# Designing a minibinder against bacterial holo-[acyl-carrier-protein] synthase

The target is bacterial holo-[acyl-carrier-protein] synthase.

Target sequence: MKGIGIDIVEIGRIKKIYNLYPQKFRTRIFTQEELSYCDRKSNPFPHLAVRFAAKEAVAKALGSGIRGISWKEIEVKKGEKGEVNINLGENARRLAENLGINKIMLSLSHSREYAVAQAIALNGGDKD

Starting binder, the initial lead: MEITYKELAERVLKEVGLSEDVEVDEEQLENPPDSFAKQKDEDGNEVVSQPFPFKDKKGNVYLVIGVYSPKLDKVEVKLFKKLDDPFELIQ

A model of the two together, with the target as the first chain:
Amino acid sequence: MKGIGIDIVEIGRIKKIYNLYPQKFRTRIFTQEELSYCDRKSNPFPHLAVRFAAKEAVAKALGSGIRGISWKEIEVKKGEKGEVNINLGENARRLAENLGINKIMLSLSHSREYAVAQAIALNGGDKD
Amino acid sequence: MEITYKELAERVLKEVGLSEDVEVDEEQLENPPDSFAKQKDEDGNEVVSQPFPFKDKKGNVYLVIGVYSPKLDKVEVKLFKKLDDPFELIQ
């Protein structure tokens, strides 16, 4: 079965929440690897915002709300060639396996003000 | 026949009739996304899918999803939504 999730978030809202609750927001939402990547940017907020949107989009593509999956269980990773991939934690991976989903494709975009993410959950198309 | 982020954005804007009202943000062009989501169409051909946040000169914000078929050299718009109710989730 295939699923699609899409999310859009205002970057300024992410910045506002981060400034109000910097430690809580960081530690609840992002993995250390995600934070390391975003913090190297001169402006980390578009990159944080697209990762936030990506986590929401992936959760929707899997057919559950964010309450069913911890934010950190949906990790956005950069590959060696610069590609963006999803790494699932144990609970998210188990959900995906139960749904027959073996690959999640991610596409991200941002403007100055908005970040969007699209997640496409694939069953591999090849299961007999 | 790789399509660039800029070219895809411009073709999507043309399809929805916003080419004259929206300019692709220079920050978007200088920092394009790291990847496009690839999927298969009904015939099994690879297509590229990309979401866009566009803003026109009046301040209207749009969520648009464009799908590009390299085989057909054609863009199809799968979602076009003006965000009068921003942050609505699309299924």
């Amino acid at each position: 079965m295939k699923g699609i999730g899409i999310d859009i978030v205002e970057i300024g809202r992410i910045k506002k929440i981060y400034n109000l609750y910097p430690q809580k927001f960081r530690t609840r939402i992002f993995t250390q690897e995600e934070l390391s990547y975003c913090d190297r940017k001169s402006n980390p907020f578009p990159h944080l915002a697209v990762r936030f949107a990506a986590k929401e989009a992936v959760a929707k593509a899997l057919g559950s709300g964010i309450r069913g999956i911890s934010w950190k269980e949906i990790e956005v990773k950069k590959g060696e060639k610069g590609e963006v991939n999803i790494n699932l934690g144990e609970n998210a991976r188990r959900l995906a396996e139960n749904l027959g989903i073996n690959k999640i494709m991610l596409s991200l975009s941002h403007s100055r003000e908005y970040a969007v993410a699209q997640a496409i959950a694939l069953n591999g198309g090849d299961k007999d | 026949m790789e399509i660039t982020y800029k070219e895809l954005a411009e073709r999507v804007l043309k399809e929805v009739g916003l080419s004259e009202d929206v300019e692709v943000d220079e920050e978007q062009l200088e920092n394009p996304p790291d990847s496009f989501a690839k999927q298969k169409d009904e015939d099994g051909n690879e297509v590229v899918s990309q979401p866009f946040p566009f803003k026109d000169k009046k301040g209207n914000v749009y969520l648009v999803i464009g799908v590009y078929s390299p085989k057909l050299d054609k863009v199809e718009v799968k979602l076009f939504k003006k965000l009068d109710d921003p942050f609505e989730l699309i299924q």

All structures and binding outcomes here are computed predictions, with nothing measured in the lab.

## 1. p.Val24Ile

With p.Val24Ile, the predicted interface is likely better than that of the starting design. Neither valine nor the larger isoleucine makes steady target contact from this loop. Nearby, binder Asp25 gains packing against target Arg112 and binder Glu27 a hydrogen bond to target His110, though binder Gln50 and Lys55 each lose a contact. The benefit may be indirect, through how the loop sits. This variant becomes the current lead.

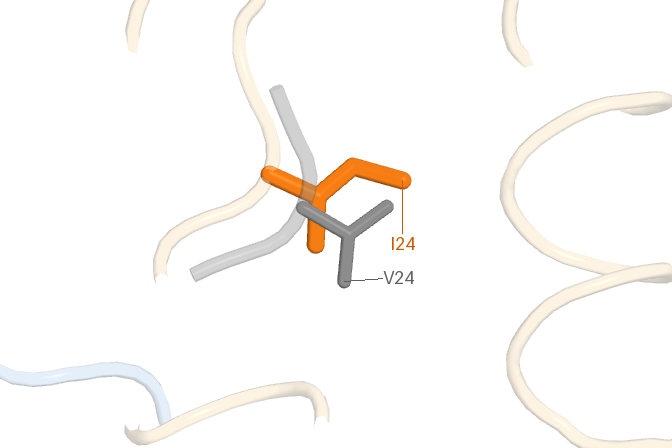
The p.Val24Ile site, with no target residue near enough to draw; close-ups show old side chains in gray, new ones in orange and target residues in blue. Only one of the repeated predictions is pictured each time, with dashes for its possible hydrogen bonds; only those that persist from model to model count as bonds in the text.

## 2. p.Gln39Ala

The predicted outcome of p.Gln39Ala for target engagement is essentially no change. Glutamine, on the binder's first strand, only grazes target Met1 and Ile120, and alanine still brushes Ile120. The long polar side chain seems to contribute little. The current lead stays.

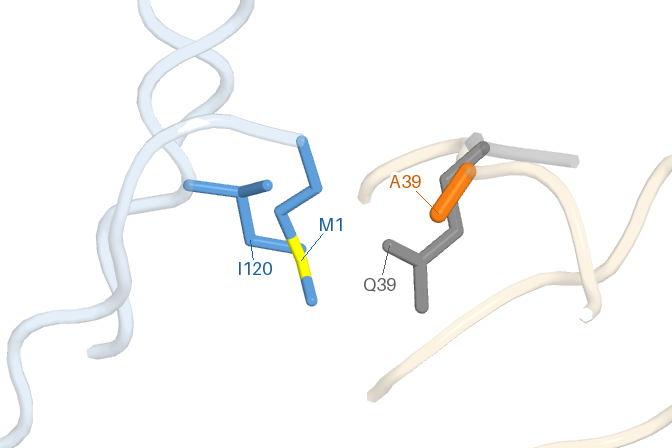
p.Gln39Ala beside target Met1 and Ile120.

## 3. p.Lys55Val and p.Val75Thr

For p.Lys55Val with p.Val75Thr, the model gives impaired binding. On the binder's second strand, Lys55 trades its salt bridge with target Glu113 for valine packing against target Tyr114. Position 75 has no steady target contact either way. Losing the charge pair is a plausible cause, but a polar threonine could also unsettle the binder's fourth strand. Neither mutation is kept.

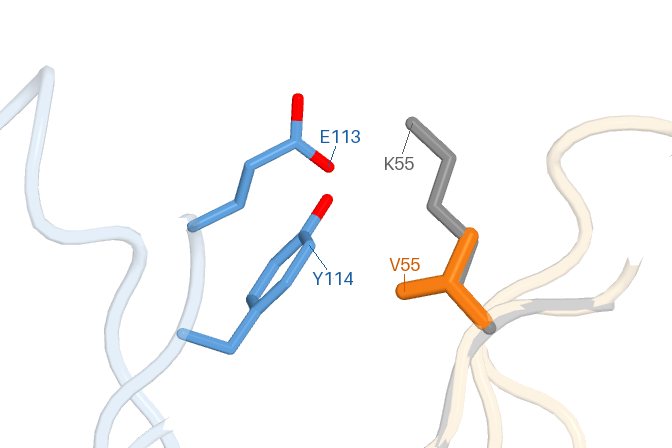
p.Lys55Val with target Glu113 and Tyr114.

## 4. p.Gln28Glu and p.Ile65Phe

Together, p.Gln28Glu and p.Ile65Phe are predicted to render the binder far less potent. The model finds no reliable placement for this variant. In the current lead, Gln28 on the second helix rests against target His110 and Ser111, and Ile65 on the third strand against target Ile6 and Gln118. Either the added charge or the bulky ring might be responsible, and both are dropped.

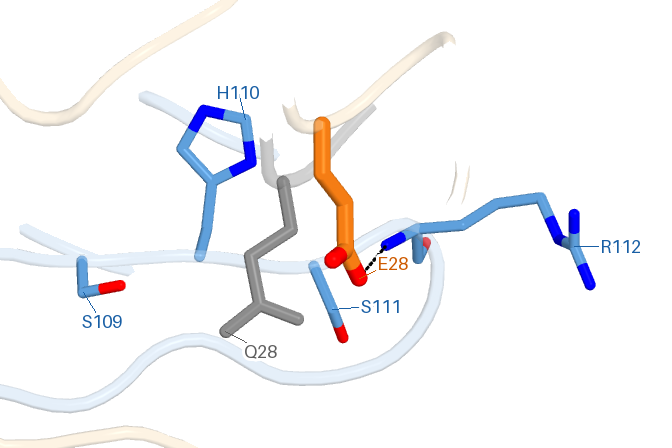
p.Gln28Glu near target Ser109, His110, Ser111 and Arg112.

## 5. p.Asp25Thr

Predicted affinity for p.Asp25Thr shows a steep decline from the current lead, with no dependable binding pose. Binder Asp25 lies against the target loop at Ser111 and Arg112 and hydrogen-bonds to the Arg112 backbone. A short carboxylate suits a backbone NH beside a positive residue, and neutral, branched threonine probably cannot fill that role. Aspartate stays.

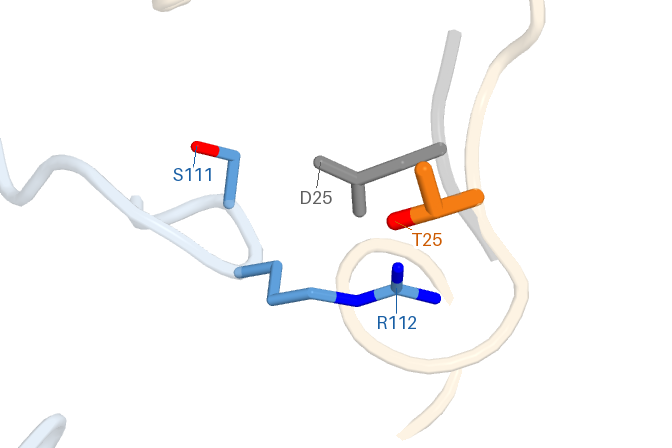
p.Asp25Thr next to target Ser111 and Arg112.

## 6. p.Gln28Glu and p.Pro53Ala

The modelled interface for p.Gln28Glu with p.Pro53Ala is likely worse than that of the current lead. Glu28 only skims target His110, where glutamine sat against both His110 and Ser111. On the second strand, Pro53 contacts target His110 and Val116, whereas alanine contacts target Ile8 instead. Both changes may loosen the hold around His110, and neither is kept. Since Glu28 allows a pose here, it probably does not explain the collapse of variant 4 alone.

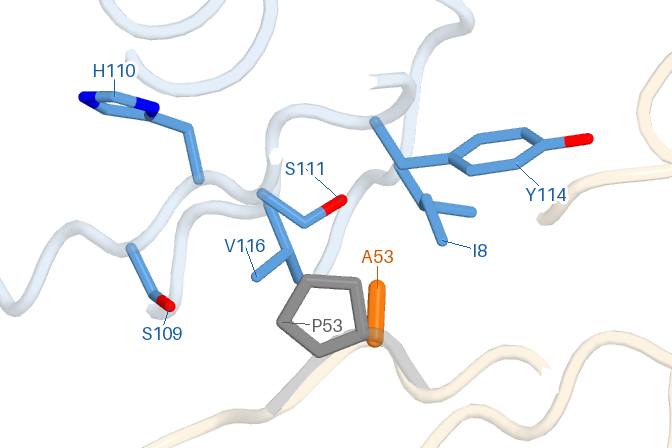
p.Pro53Ala among target Ile8, His110, Val116 and their neighbors.

## 7. p.Gln28Asn, p.Ala37Pro and p.Pro53Val

Combining p.Gln28Asn, p.Ala37Pro and p.Pro53Val brings a predicted loss of engagement. The shorter Asn28 keeps target His110 but not Ser111. Pro37, on the first strand, lies against target Met105 and Ser107 but lacks alanine's backbone hydrogen bond to Ser107, as might be expected of a residue with no backbone NH. Val53 meets target Ile8, Tyr114 and Val116, and binder Asp25 lets go of the target loop. The causes cannot be separated, and the current lead stands.

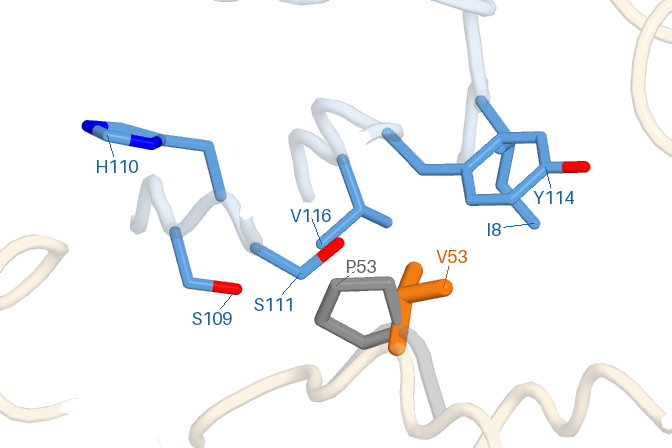
p.Pro53Val near target Ile8, His110, Tyr114 and Val116.

## 8. p.Asp25Gln and p.Glu27Leu

The model predicts severely impaired binding for p.Asp25Gln with p.Glu27Leu, and cannot settle on a pose. Besides Asp25, this removes binder Glu27, which hydrogen-bonds to target His110 and lies along Ser111 and Arg112 as well. Two acidic groups thus vanish from beside a polar, arginine-bearing patch. This fits the apparent need for Asp25 in variant 5, but leaves leucine's own effect unknown. Both mutations are discarded.

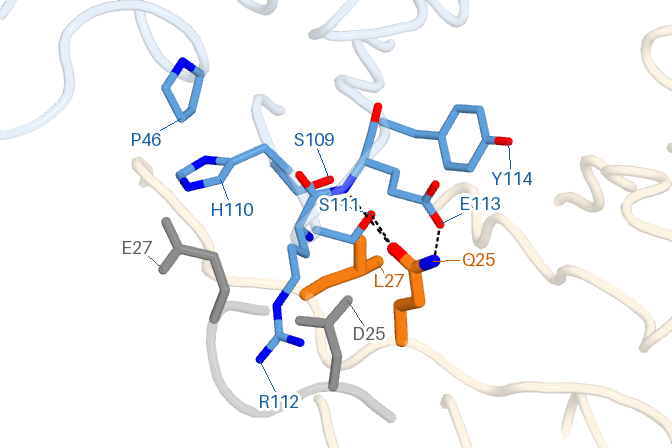
p.Asp25Gln and p.Glu27Leu facing the target stretch from Ser109 to Tyr114.

## 9. p.Glu88His

The p.Glu88His mutation is expected to leave the binder neither more nor less potent. Neither residue makes steady target contact from this spot on the fifth strand, which may be why the charge matters little. The current lead keeps Glu88.

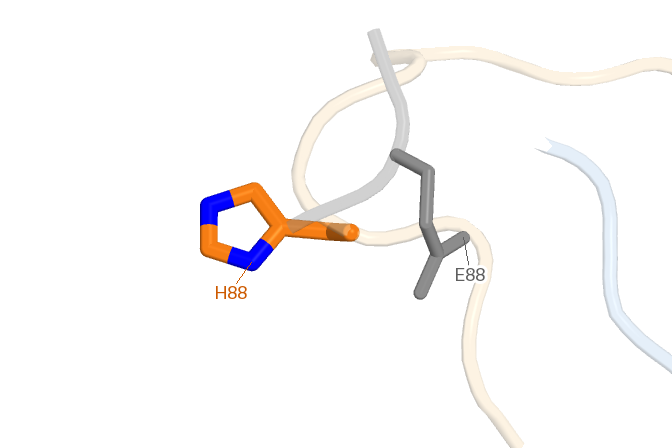
p.Glu88His, with the old binder overlaid on the new pose and no target residue near enough to draw.

## 10. p.Asp34Glu and p.Pro86Gly

Computed affinity for p.Asp34Glu with p.Pro86Gly is an improvement over the current lead. The longer Glu34, in a binder loop, preserves aspartate's salt bridge to target Lys78 and its contact with target Gly82. On the fifth strand, Gly86 gives up proline's contact with target Tyr114. Elsewhere, binder Pro51, Phe80 and Lys82 gain packing against target Ala117, Ile6 and Ile8 respectively, while binder Leu83 leaves Ile8.

The binder's sheet may be settling more comfortably, though neither mutation can be credited alone. Both enter the current lead.

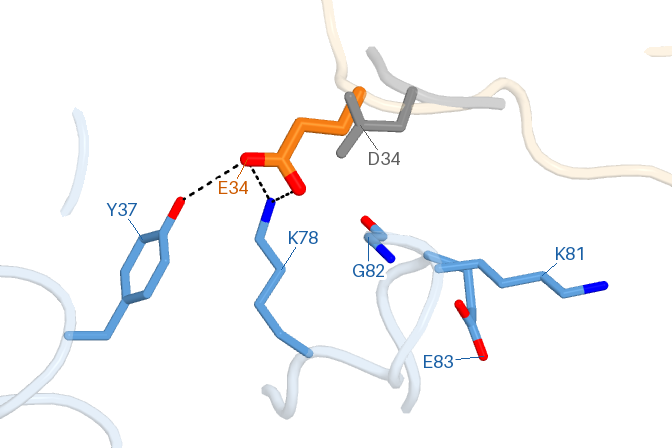
p.Asp34Glu near target Lys78, Lys81, Gly82 and Glu83.

## 11. p.Ala37Ile

With p.Ala37Ile, the predicted interface is likely worse than that of the current lead. Alanine makes only glancing contact with target Met105, Leu106 and Ser107, while isoleucine presses against all three and reaches target Gln118 and Ile120. Binder Glu34 shifts from target Gly82 toward His47 and Arg51, and binder Lys82 loses target Tyr114. The fuller local packing does not explain the decline, though those shifts might. The mutation is not kept.

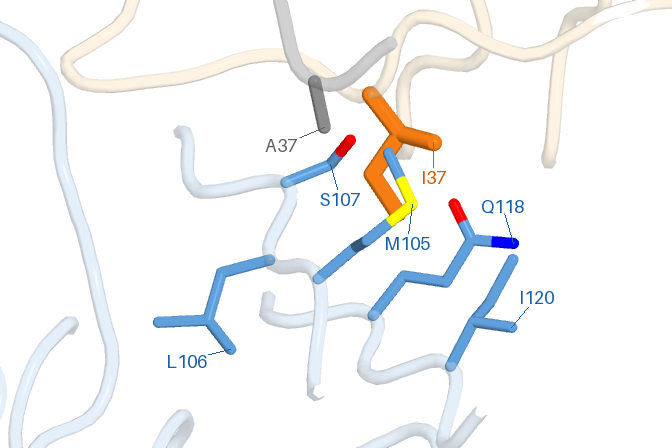
p.Ala37Ile against target Met105, Leu106, Ser107, Gln118 and Ile120.

## 12. p.Pro53Val

On its own, p.Pro53Val gives a predicted loss of engagement. Valine retains proline's contacts with target Tyr114 and Val116 and adds Ile8 and Ser111, but loses His110. Proline's compact ring and constrained backbone may fit this spot better than either valine or the alanine tried earlier. Pro53 stays.

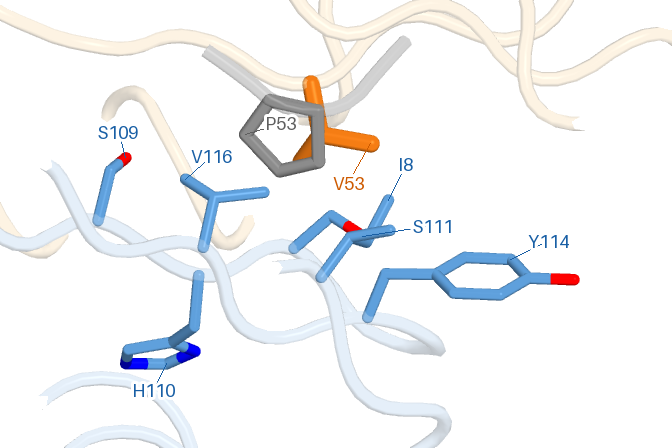
p.Pro53Val surrounded by target Ile8, His110, Ser111, Tyr114 and Val116.

## 13. p.Tyr62Ile, p.Phe80Val and p.Phe87Trp

For p.Tyr62Ile, p.Phe80Val and p.Phe87Trp together, modelled binding is badly impaired, and no trustworthy pose emerges. In the current lead, these aromatics sit on the third, fourth and fifth strands: Tyr62 grazes target Ile8, Phe80 rests on target Ile6 and Phe87 on Ile8. Shrinking two and enlarging the third could spoil this hydrophobic fit or the binder's own fold. None is carried forward.

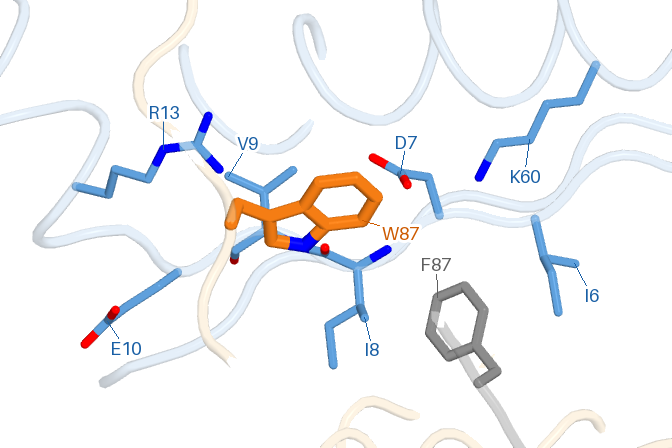
p.Phe87Trp near target Ile6, Ile8 and Glu10, with the variant overlaid on the earlier design's pose.

## 14. p.Tyr5Ala, p.Ala37Ile and p.Phe87Leu

The combination of p.Tyr5Ala, p.Ala37Ile and p.Phe87Leu is predicted to render the binder more potent. Ala5, on the first helix, gives up tyrosine's hydrogen bond and packing with target Ser109. Ile37 covers the same target residues as in variant 11, and flexible Leu87 reaches both target Ile6 and Ile8, where phenylalanine met only Ile8. Binder Ser35 gains a backbone hydrogen bond to target Ser107, and binder Glu34 moves to target Lys81.

Since Ile37 alone was unfavorable, the gain seems to depend on one or both smaller side chains, which perhaps let the binder seat differently. All three join the current lead.

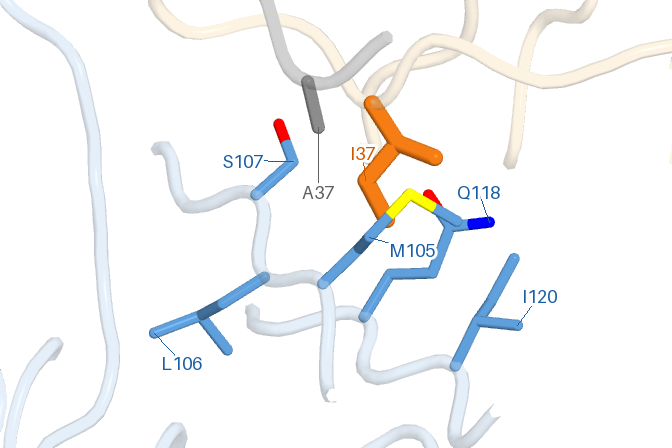
p.Ala37Ile with target Met105, Leu106, Ser107, Gln118 and Ile120.

## 15. p.Gln28Asn, p.Glu34Pro and p.Pro53Val

Predicted affinity for p.Gln28Asn, p.Glu34Pro and p.Pro53Val together shows a large decline from the current lead. Asn28 loses glutamine's contact with target His110, and Pro34 merely brushes target Glu83 where glutamate lay against Lys81. Binder Gln50 also loses its hydrogen bond to target Ser107. Val53 keeps all of proline's partners, including His110, and adds target Ile8, so contacts alone do not account for valine's repeated poor showing. The current lead is unchanged.

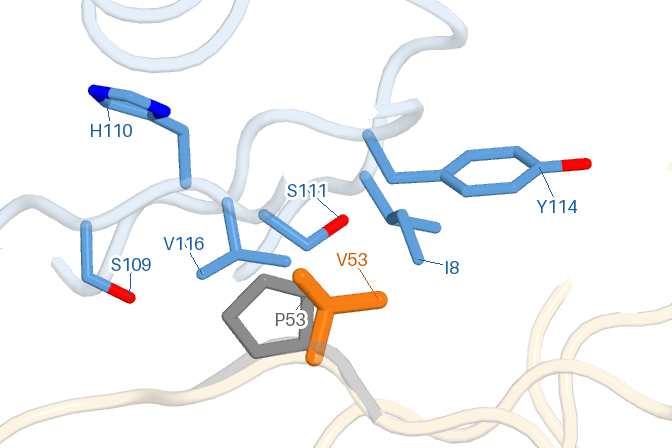
p.Pro53Val among target Ile8, His110, Ser111, Tyr114 and Val116.

## 16. p.Gln50His

With p.Gln50His, the computed interface is likely better than that of the current lead. Histidine preserves glutamine's hydrogen bond from the second strand to target Ser107. Binder Gln28 gains a backbone-to-backbone hydrogen bond with target His110, and binder Leu63 gains contact with target Ile8. The ring may supply the same polar link with less flexibility, helping its surroundings settle. This variant becomes the current lead.

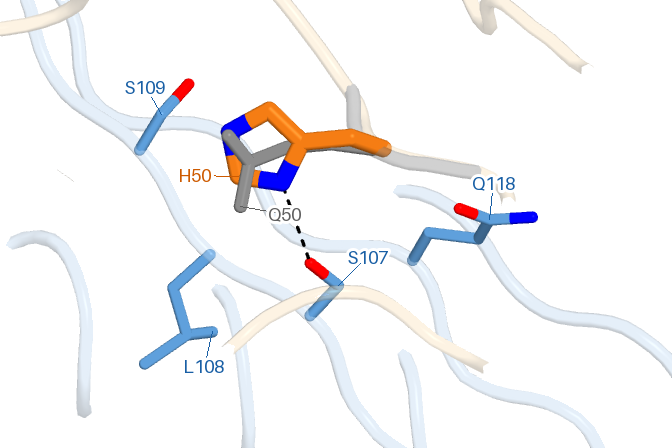
p.Gln50His beside target Ser107, Leu108, Ser109 and Gln118.

## 17. p.Phe36Ile and p.Phe52Leu

The predicted outcome of p.Phe36Ile with p.Phe52Leu is a large loss of engagement. Both positions touch the target only lightly before and after: loop residue 36 near target Ser107, and second-strand residue 52 near target Val116. Farther away, binder Asp25 loses its hydrogen bond to target Arg112 and binder Glu27 leaves target His110, although binder Gln28 and Glu30 form new backbone bonds. The phenylalanines may support the binder's shape from within. Neither mutation is kept.

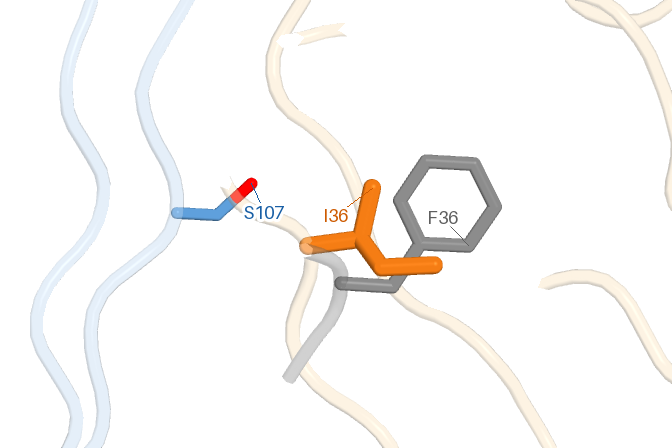
p.Phe36Ile next to target Ser107.

## What this target wants from a binder

The best design is variant 16, which carries p.Tyr5Ala, p.Val24Ile, p.Asp34Glu, p.Ala37Ile, p.Gln50His, p.Pro86Gly and p.Phe87Leu. It is predicted to bind far better than the starting design, with a confidently modelled interface.

Final sequence: MEITAKELAERVLKEVGLSEDVEIDEEQLENPPESFIKQKDEDGNEVVSHPFPFKDKKGNVYLVIGVYSPKLDKVEVKLFKKLDDGLELIQ

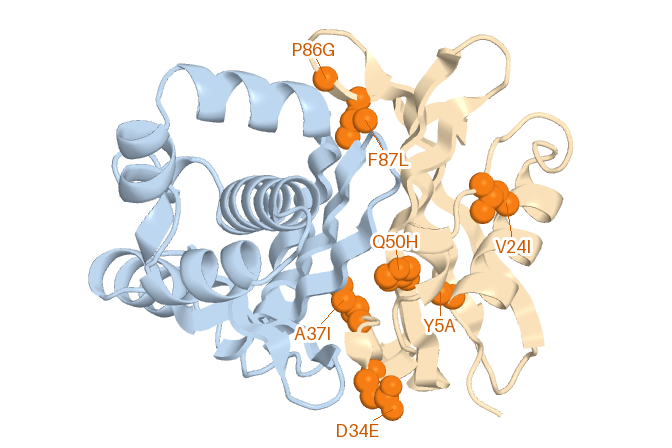
The whole final complex, with the target in pale blue, the binder in pale orange and side chains that differ from the start as orange spheres.

The predictions favor a binder that covers the target's strands with snug nonpolar side chains. Binder Pro51 and Pro53 sit over target Val116 and its neighbors, while binder Leu63, Phe80 and Leu87 cover the patch formed by target Ile6 and Ile8. Binder Ile37 spans target Met105 and Ile120, but is favored only in the company of Ala5 and Leu87.

Around this packing, the predictions favor well-placed polar groups. Binder Asp25 bonds to the backbone of target Arg112, binder Glu27 and Gln28 meet target His110, and binder Lys55 pairs with target Glu113. Binder His50 and the Ser35 backbone bond to target Ser107, and binder Ser49 to target Gln118.

The clearest things to avoid are replacing binder Asp25 or Pro53, each of which was unfavorable in a single mutation. Evidence from combined mutations also counsels against swapping Gln28 or Lys55, enlarging Ile65, or shrinking the aromatics at 36, 52, 62 and 80. More contacts do not guarantee better predicted binding: the favored side chains are those that fit with the rest of the interface.